# Tuning an antibody against an EexN family lipoprotein

The target, an EexN family lipoprotein from Enterobacteriaceae: MKSLKYILMGITVLTAAACNAEPEVKTAEWYMQHHDEVLAKYKECKAAQDNSYGGTGYSDDCKNVLKASNQIKDPDFIKALNKVRLEYAKEILNK

The starting antibody Fv: VH: EVQLVESGGGLVKPGGSLKLSCAASGFTFSSYPMSWVRQSPEKRLEWVAEVSPDGSSTYYPDTLTGRFTISRDNAKNTLYLEMTSLRSEDTAMYYCASVYRLNTYWGQGTLVTVSA VL: DIVMTQSPSSLAVSVGEKVTMSCRSSQSLADFNNGYYSLAWFQQKPGQSPKMLIYWASYRNSGVPDRFTGSGSGTDFTLTISSVQAEDLAVYYCKQGKDRPTFGGGTKLEIK

Modelled complex:
Amino acid sequence: MKSLKYILMGITVLTAAACNAEPEVKTAEWYMQHHDEVLAKYKECKAAQDNSYGGTGYSDDCKNVLKASNQIKDPDFIKALNKVRLEYAKEILNK
Amino acid sequence: EVQLVESGGGLVKPGGSLKLSCAASGFTFSSYPMSWVRQSPEKRLEWVAEVSPDGSSTYYPDTLTGRFTISRDNAKNTLYLEMTSLRSEDTAMYYCASVYRLNTYWGQGTLVTVSA
Amino acid sequence: DIVMTQSPSSLAVSVGEKVTMSCRSSQSLADFNNGYYSLAWFQQKPGQSPKMLIYWASYRNSGVPDRFTGSGSGTDFTLTISSVQAEDLAVYYCKQGKDRPTFGGGTKLEIK
């Protein structure tokens, strides 16, 4: 259980044990604020999308990850994501 | 080698029901979503349903929602399509389909004929 | 739903001729940050189930001869067969996978 607790937002030095656990459903808007989560899940979610017959047969979590990946404008994020995308493309094109 | 084999097609009267099966082999079935696609006598292709790898999420075109139910049994490597309230326009060859490593695999199809 | 329109509906050519067929989508198929289009081409020979020739608009599936080339972007896509062979007699379908999957109406290729 990932839990956070306050007086502080529990971010840097002080992660409080949370009354506010991670949301049950992580929205695309949530992912817009959690760039590292998007980077970490991108390959898995892109593979799930590419293995579906169309844009329908994979989880809502992955749909939200992929949606956020297309909407984040931060240049450092875009650079990092493009590296992950190139790795993914090379992996599947070398089959 | 990926193999998909459909069965369970046949002749039914309008308003009837039918359950199709697709036996899958040659890949880790439980790791991939599965789909049904049908082809009319006029050769038009139409996606019918998709189910997530673990079976928890299902997807349908709006025109078929409520009449068709896709499901899977991962222990048996089998995909199902339950069809109810069948109409003559449901007459088609029904294919199961899977995407595996970017290739789309299709079975041989099973024919459903809905006729008075 | 994304409407896929193929043209021509049929054509007949001699062995060795070049064939070009068109597929147009009602909205862009771009994967915005990926540059890959969710557009595939399928070949269905008489009495057979479809098989995939091209994925991501321009990538040949394993075992597909070099004479098959996919191209295009955005909403306009083309399948080209550079020198038609007798075994290419088939109906060719495009399919989009960006959203609920939809197919074009097909292009029937006949060999004179």

Numbering runs sequentially along each chain. Antibody residues are marked heavy or light, and all others belong to the target. Every structure and binding outcome here is a prediction from modeled complexes, not a measurement.

The site centers on a target loop, S52 to G57. Its Y53 nestles between the antibody's domains, among heavy S35, V37, W47 and V99 and light K95, P101 and F103. Nearby target helices offer D50, N51, R85, I92 and L93. Each design is made from the parent, the best so far.

## Design 1

Change: heavy S35R + heavy Y59L + light N34G. Predicted hold on the target: looser.

In the parent, heavy S35 lies against Y53, heavy Y59 hydrogen-bonds to the T56 backbone, and light N34 grazes Y42 and R85. Leucine cannot make that bond, and arginine may crowd Y53, but the mutant has no reliable pose to check.

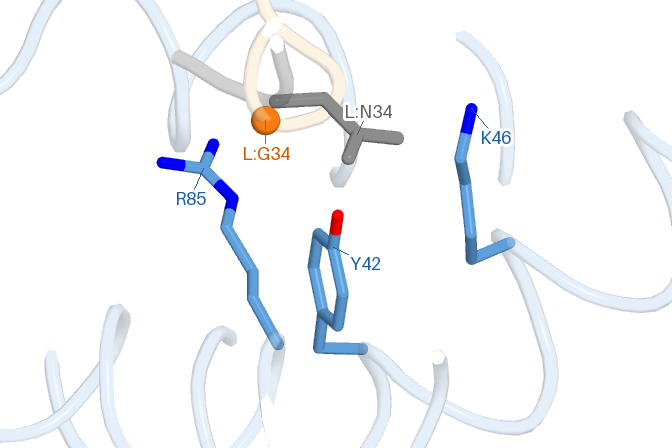
Light N34G on the parent's pose near Y42, K46 and R85, with old side chain gray, new orange and target blue. Throughout, dashed lines are the polar contacts of just the one model drawn; some don't hold up in repeat predictions, and the text doesn't count them.

## Design 2

Heavy Y100Q yields a tighter predicted binder and becomes the parent.

This CDR-H3 tyrosine has no lasting contact, and glutamine only brushes N51. The benefit seems indirect: heavy R101 gains hydrogen bonds from its backbone to N51 and to the backbone of E91, while heavy E50 gains one to target S52.

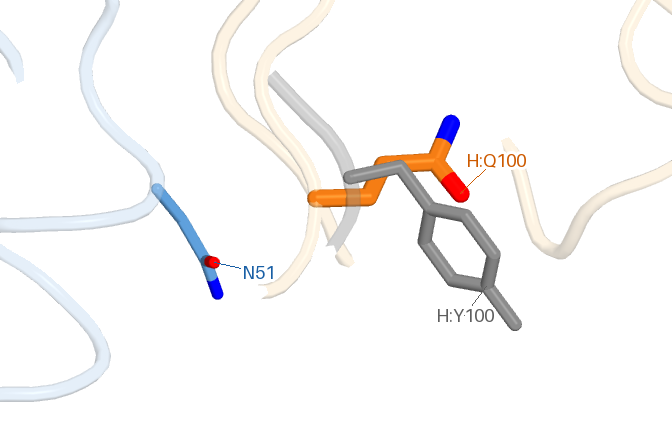
Heavy Y100Q beside N51.

## Design 3

With heavy V99L + light N33S + light D99G, the antibody is expected to bind less strongly.

Heavy V99 fits against N51 and Y53, light N33 hydrogen-bonds to Y42 and R85, and light D99 skims G54. Serine may be too short for those bonds, though the new pose is uncertain.

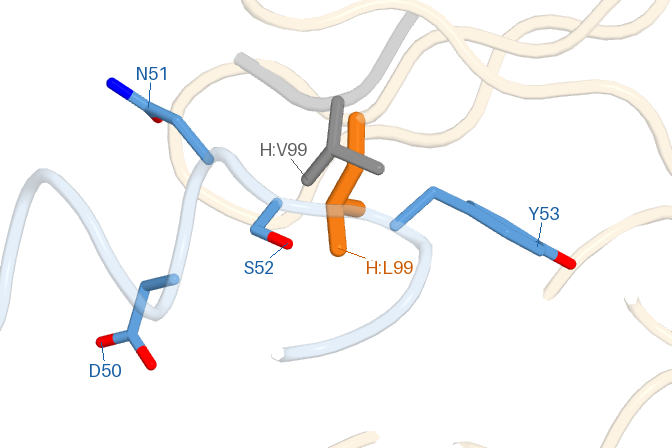
Heavy V99L near N51 and Y53.

## Design 4

Introducing heavy S52D + light F32I + light G97L impairs predicted binding.

Light F32 rests on N70 and bonds to R85 through its backbone. Heavy S52 lightly touches G57, as light G97 does G54 and G55. Larger residues may fit poorly beside this loop, but the mutant cannot be placed confidently.

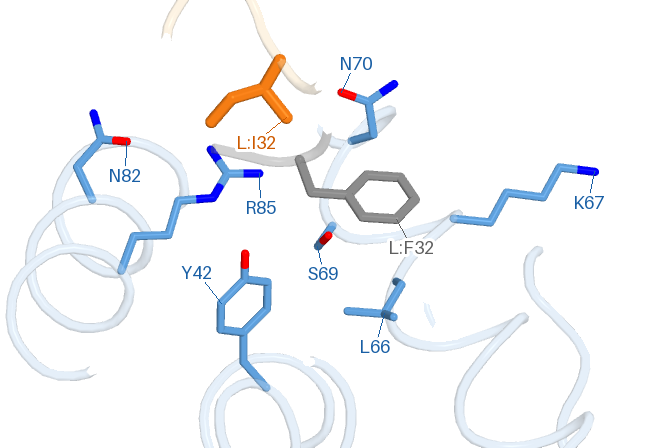
Light F32I on the parent's pose near N70 and R85.

## Design 5

Change: heavy Y32P + heavy N103Y + light K95T. Predicted hold: much looser.

Heavy Y32 contacts N51, and heavy N103 hydrogen-bonds to target K95. Light K95 lies along Y53 and bonds to its backbone, a reach threonine probably lacks. No dependable pose shows which change matters most.

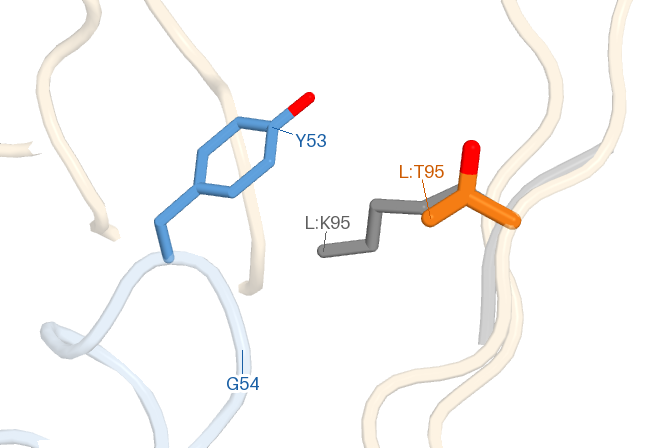
Light K95T on the parent's pose near Y53 and G54.

## Design 6

Heavy P33L + heavy S35N + heavy L102H yields a far looser binder in the prediction.

All three alter contact residues: heavy P33 meets N51 and S52, heavy S35 meets Y53, and heavy L102 spans D50 and I92. Added bulk or polarity may spoil these fits, although the new arrangement is unresolved.

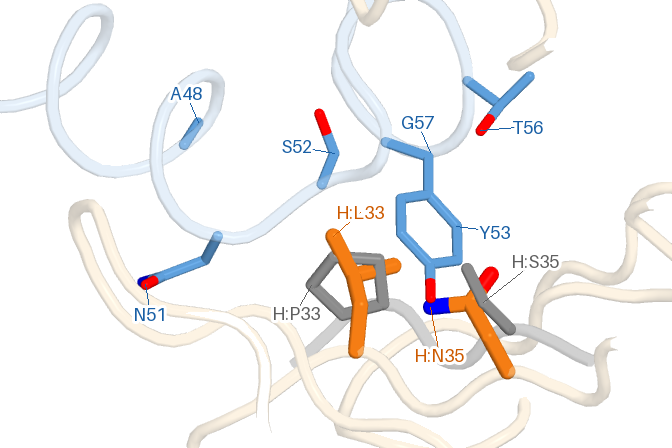
Heavy P33L + heavy S35N near N51, S52 and Y53.

## Design 7

With light A30L alone, the antibody is predicted to bind less strongly.

This CDR-L1 alanine makes no stable target contact, and the mutant's pose is unreliable. The contacts do not explain the loss.

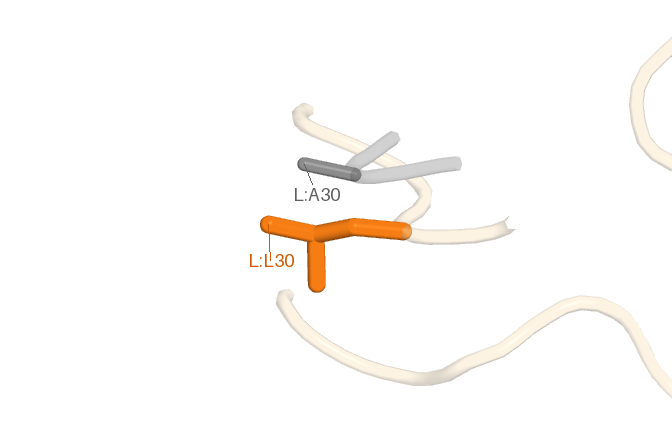
Light A30L, with no target residue close enough to draw.

## Design 8

Introducing heavy L102A + heavy N103W + light D99Y severely impairs predicted binding.

Alanine would shrink heavy L102's contact with D50 and I92. Large rings replace heavy N103, the partner of target K95, and light D99 beside G54. Lost packing and crowding are both plausible, but the geometry is uncertain.

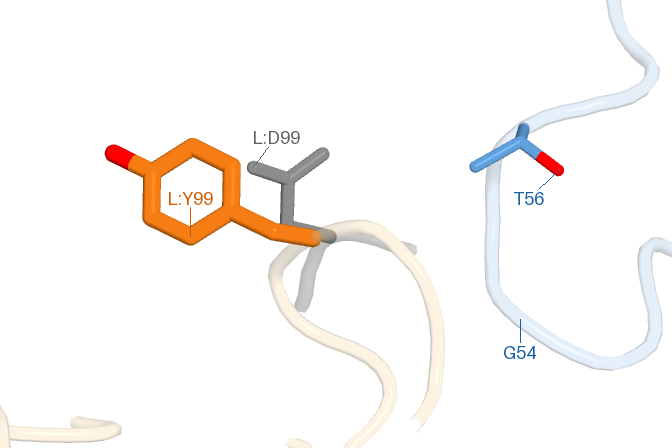
Light D99Y on the parent's pose near G54 and T56.

## Design 9

Change: heavy S35T + heavy L102F + light R100A. Computed hold: much looser.

Threonine adds a methyl beside Y53, phenylalanine puts a rigid ring by D50 and I92, and alanine replaces an arginine that grazes G54. Without a trustworthy pose, poor shape fit remains a guess.

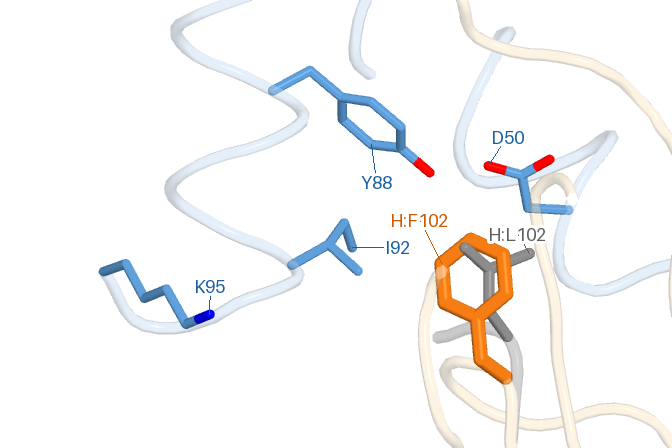
Heavy L102F near D50, Y88 and I92.

## Design 10

Heavy Q100L + heavy T104L + light P101R yields a much looser predicted binder.

Heavy Q100 only brushes N51, but heavy T104 and light P101 both line the Y53 pocket. Enlarging both, and adding a charge, may obstruct it. The mutant's placement is unclear.

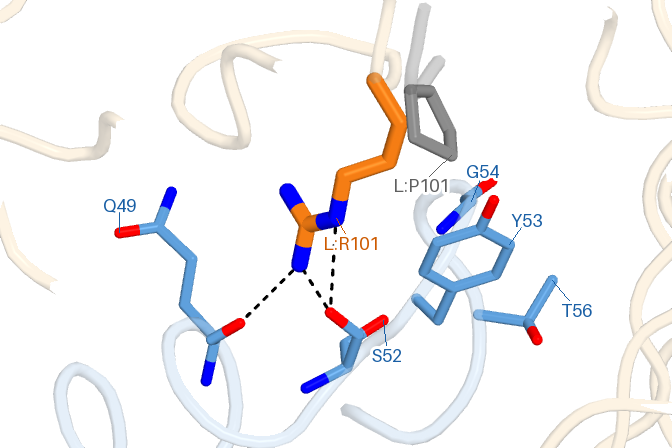
Light P101R near Y53 and G54.

## Design 11

Given heavy N103S + light D31S + light F32L, the antibody is expected to bind less strongly.

Serine removes the charge behind light D31's salt bridge with K46, along with its possible repulsion from D50. Heavy N103's bond to target K95 and light F32's fit against N70 may suffer too, though no firm pose confirms this.

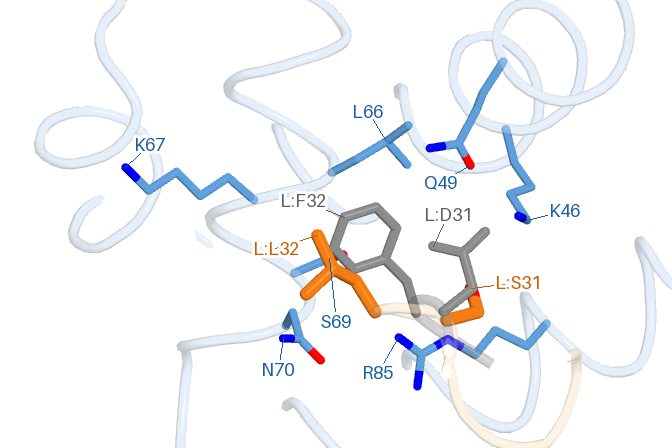
Light F32L + light D31S on the parent's pose near K46, N70 and R85.

## Design 12

Introducing light F32P + light N34D + light P101A improves predicted binding, making this the parent.

In CDR-L3, light A101 forms a backbone hydrogen bond with G54, plausibly because alanine has the amide hydrogen that proline lacks. In CDR-L1, light P32 keeps only faint contact with N70 and loses the R85 bond, while light D34 now grazes Y42 and R85. Light N33 gains contact with N70 and a bond to the S69 backbone, and light D31's unfavorable approach to D50 disappears. The credit cannot be divided.

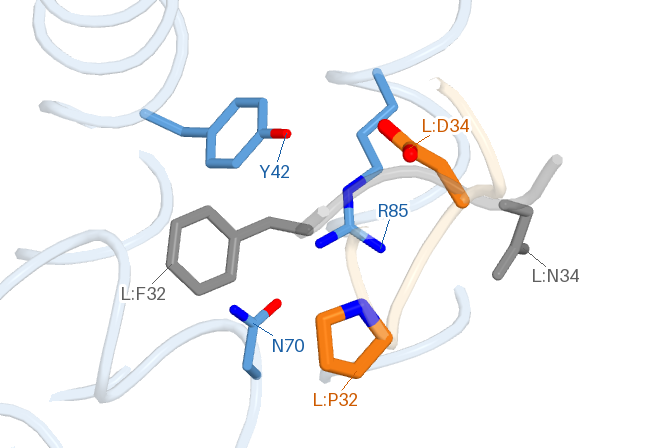
Light F32P + light N34D near Y42, N70 and R85, with the old binder on the new pose.

## Design 13

Change: heavy P33V + light D34N + light A101V. Predicted hold: far looser.

Light V101 touches Y53 and G54 but lacks alanine's backbone bond, and light K95 loses its bond to Y53. Valine's branching may displace the loop. However, heavy V33 also trades N51 for G57, and light N34 no longer brushes R85.

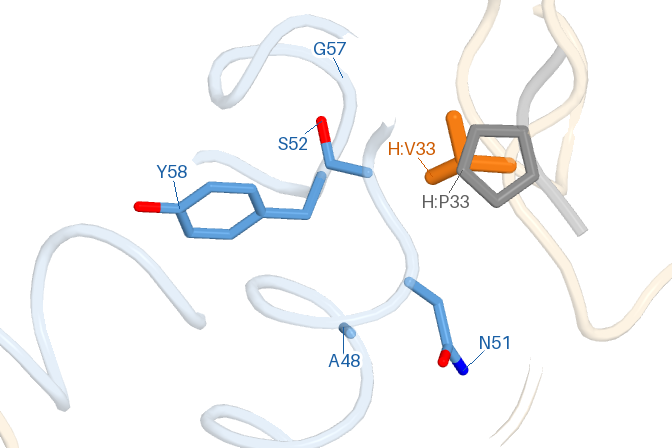
Heavy P33V near N51, S52 and G57.

## Design 14

Heavy V99M + heavy L102V + light Y55S yields a binder predicted to roughly match the parent, which stays.

Methionine keeps Y53 but drops N51, valine only skims I92 and L93, and serine gives up tyrosine's contact with L93. Some of this packing appears dispensable.

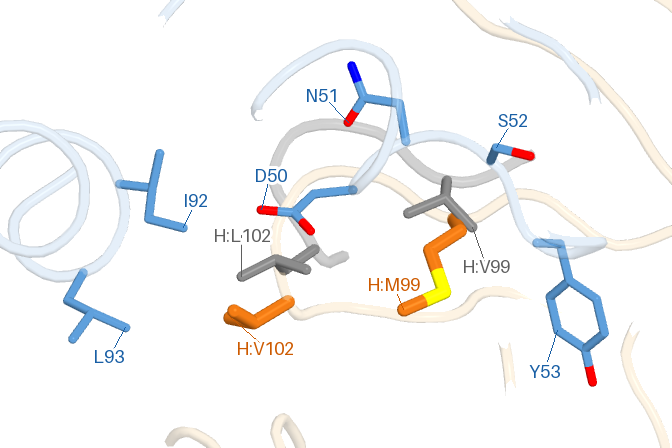
Heavy V99M + heavy L102V near Y53, I92 and L93.

## Design 15

With light Y59V + light K95F + light R100H, the antibody is expected to bind about as strongly, so the parent stays.

Valine weakens contact with L93, histidine loses a backbone bond with G54, and phenylalanine touches Y53 without lysine's hydrogen bond. Heavy E50 may compensate by exchanging its bond to the G57 backbone for bonds to G55 and T56.

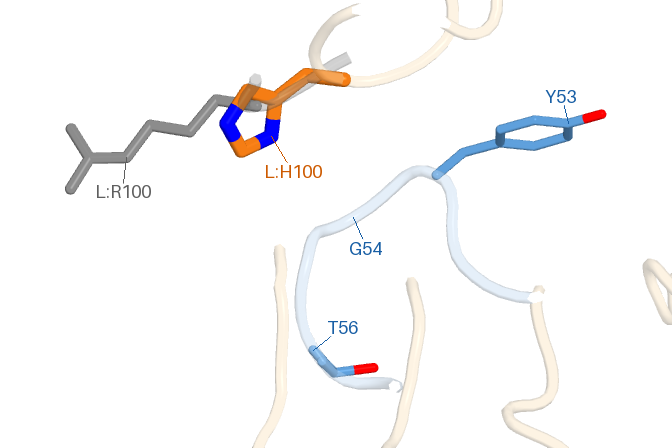
Light R100H near Y53, G54 and T56.

## Design 16

Introduced alone, light G97L impairs predicted binding.

Glycine grazes G55, whereas leucine grazes Y53, and light R100 gains contact with T56. These shifts explain little, but CDR-L3 may need glycine's small size or flexibility.

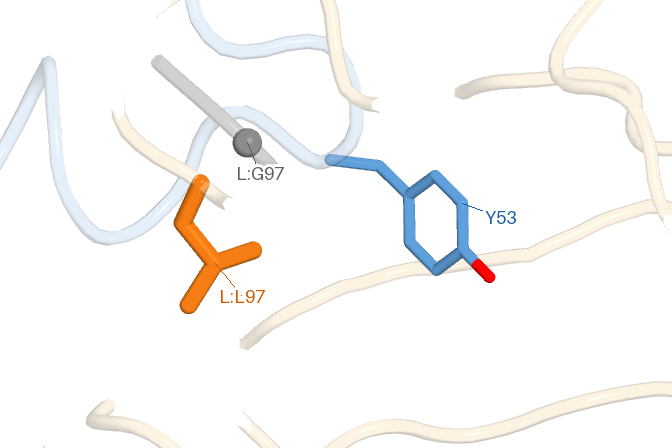
Light G97L beside Y53.

## Design 17

Change: heavy T104V + light A30L + light K98L. Predicted hold: much tighter. This becomes the parent.

The new side chains touch little. Heavy V104 meets Y53 more lightly than threonine, light L98 skims T56 as well as G55, and light L30 has no lasting contact.

The gains appear in CDR-L1: light D31 hydrogen-bonds to Q49, and the backbones of light P32 and N33 bond to R85 and Y42, respectively. Bonds to the G57 and S69 backbones are lost. CDR-L1 may be better seated, but no single mutation can be credited, and light A30L hurts on its own in an earlier parent.

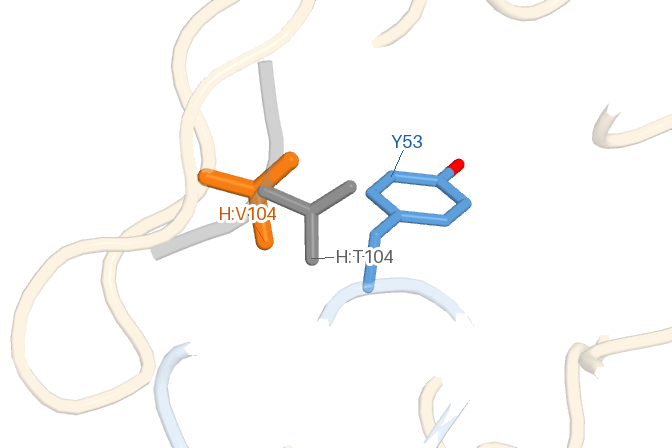
Heavy T104V beside Y53.

## Design 18

Light P32A + light N33F + light Y55W yields a far looser predicted binder.

Light N33 sits against K46 and L66, hydrogen-bonding to Q49 and N70 and, through its backbone, to Y42 and R85. Phenylalanine makes none of these bonds and lies against I78, N82 and R85 instead. Light A32 loses its R85 bond, light D34 loses a salt bridge with K46, and light W55 trades target K95 for L93. The broken polar network is the likeliest cause.

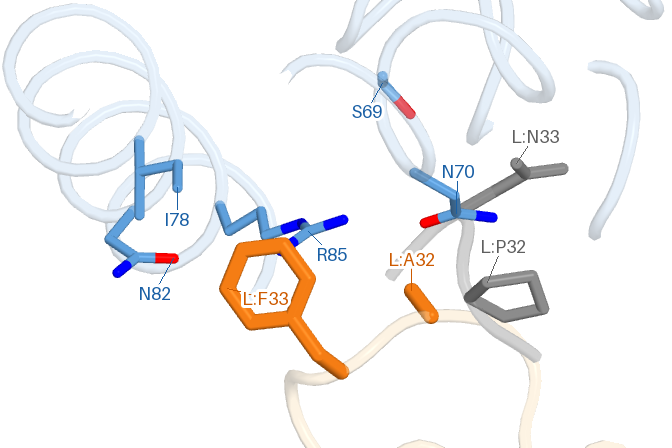
Light N33F + light P32A near N70, I78, N82 and R85, with the old binder on the new pose.

## What this target wants

Design 17 is the best, with a confidently modeled interface and far stronger predicted binding than the start. It carries heavy Y100Q + T104V and light A30L + F32P + N34D + K98L + P101A.

Its sequence: VH: EVQLVESGGGLVKPGGSLKLSCAASGFTFSSYPMSWVRQSPEKRLEWVAEVSPDGSSTYYPDTLTGRFTISRDNAKNTLYLEMTSLRSEDTAMYYCASVQRLNVYWGQGTLVTVSA VL: DIVMTQSPSSLAVSVGEKVTMSCRSSQSLLDPNDGYYSLAWFQQKPGQSPKMLIYWASYRNSGVPDRFTGSGSGTDFTLTISSVQAEDLAVYYCKQGLDRATFGGGTKLEIK

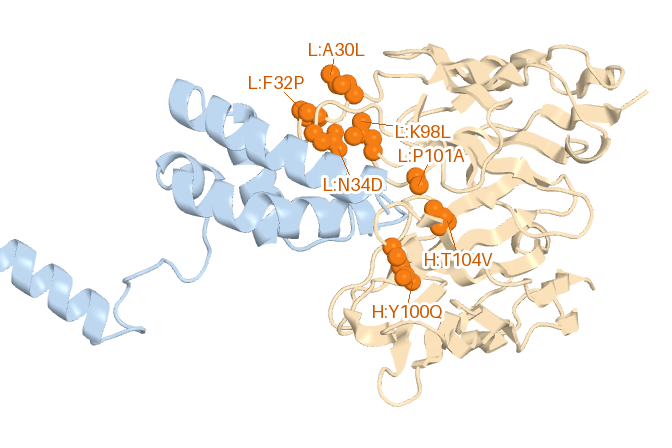
The final complex, target pale blue and binder pale orange, with mutated side chains as orange spheres.

The predictions favor a largely hydrophobic pocket for Y53, including heavy V37, W47, V99 and W106 and light F103, with small residues at heavy S35 and light A101. Heavy E50 and the light CDR-L3 backbone supply hydrogen bonds to the surrounding target loop.

At the helices, they favor a polar CDR-L1, with light D31 and D34 pairing with K46 and light N33 anchoring a hydrogen-bond network. Nonpolar heavy L102 and aromatic light W56 cover the I92 region, while heavy N103 bonds to target K95.

They disfavor bulk at light positions 97 and 101, probably also at heavy 35, and replacing light N33 with an aromatic ring. Most mutations come in groups, so these preferences remain inferences.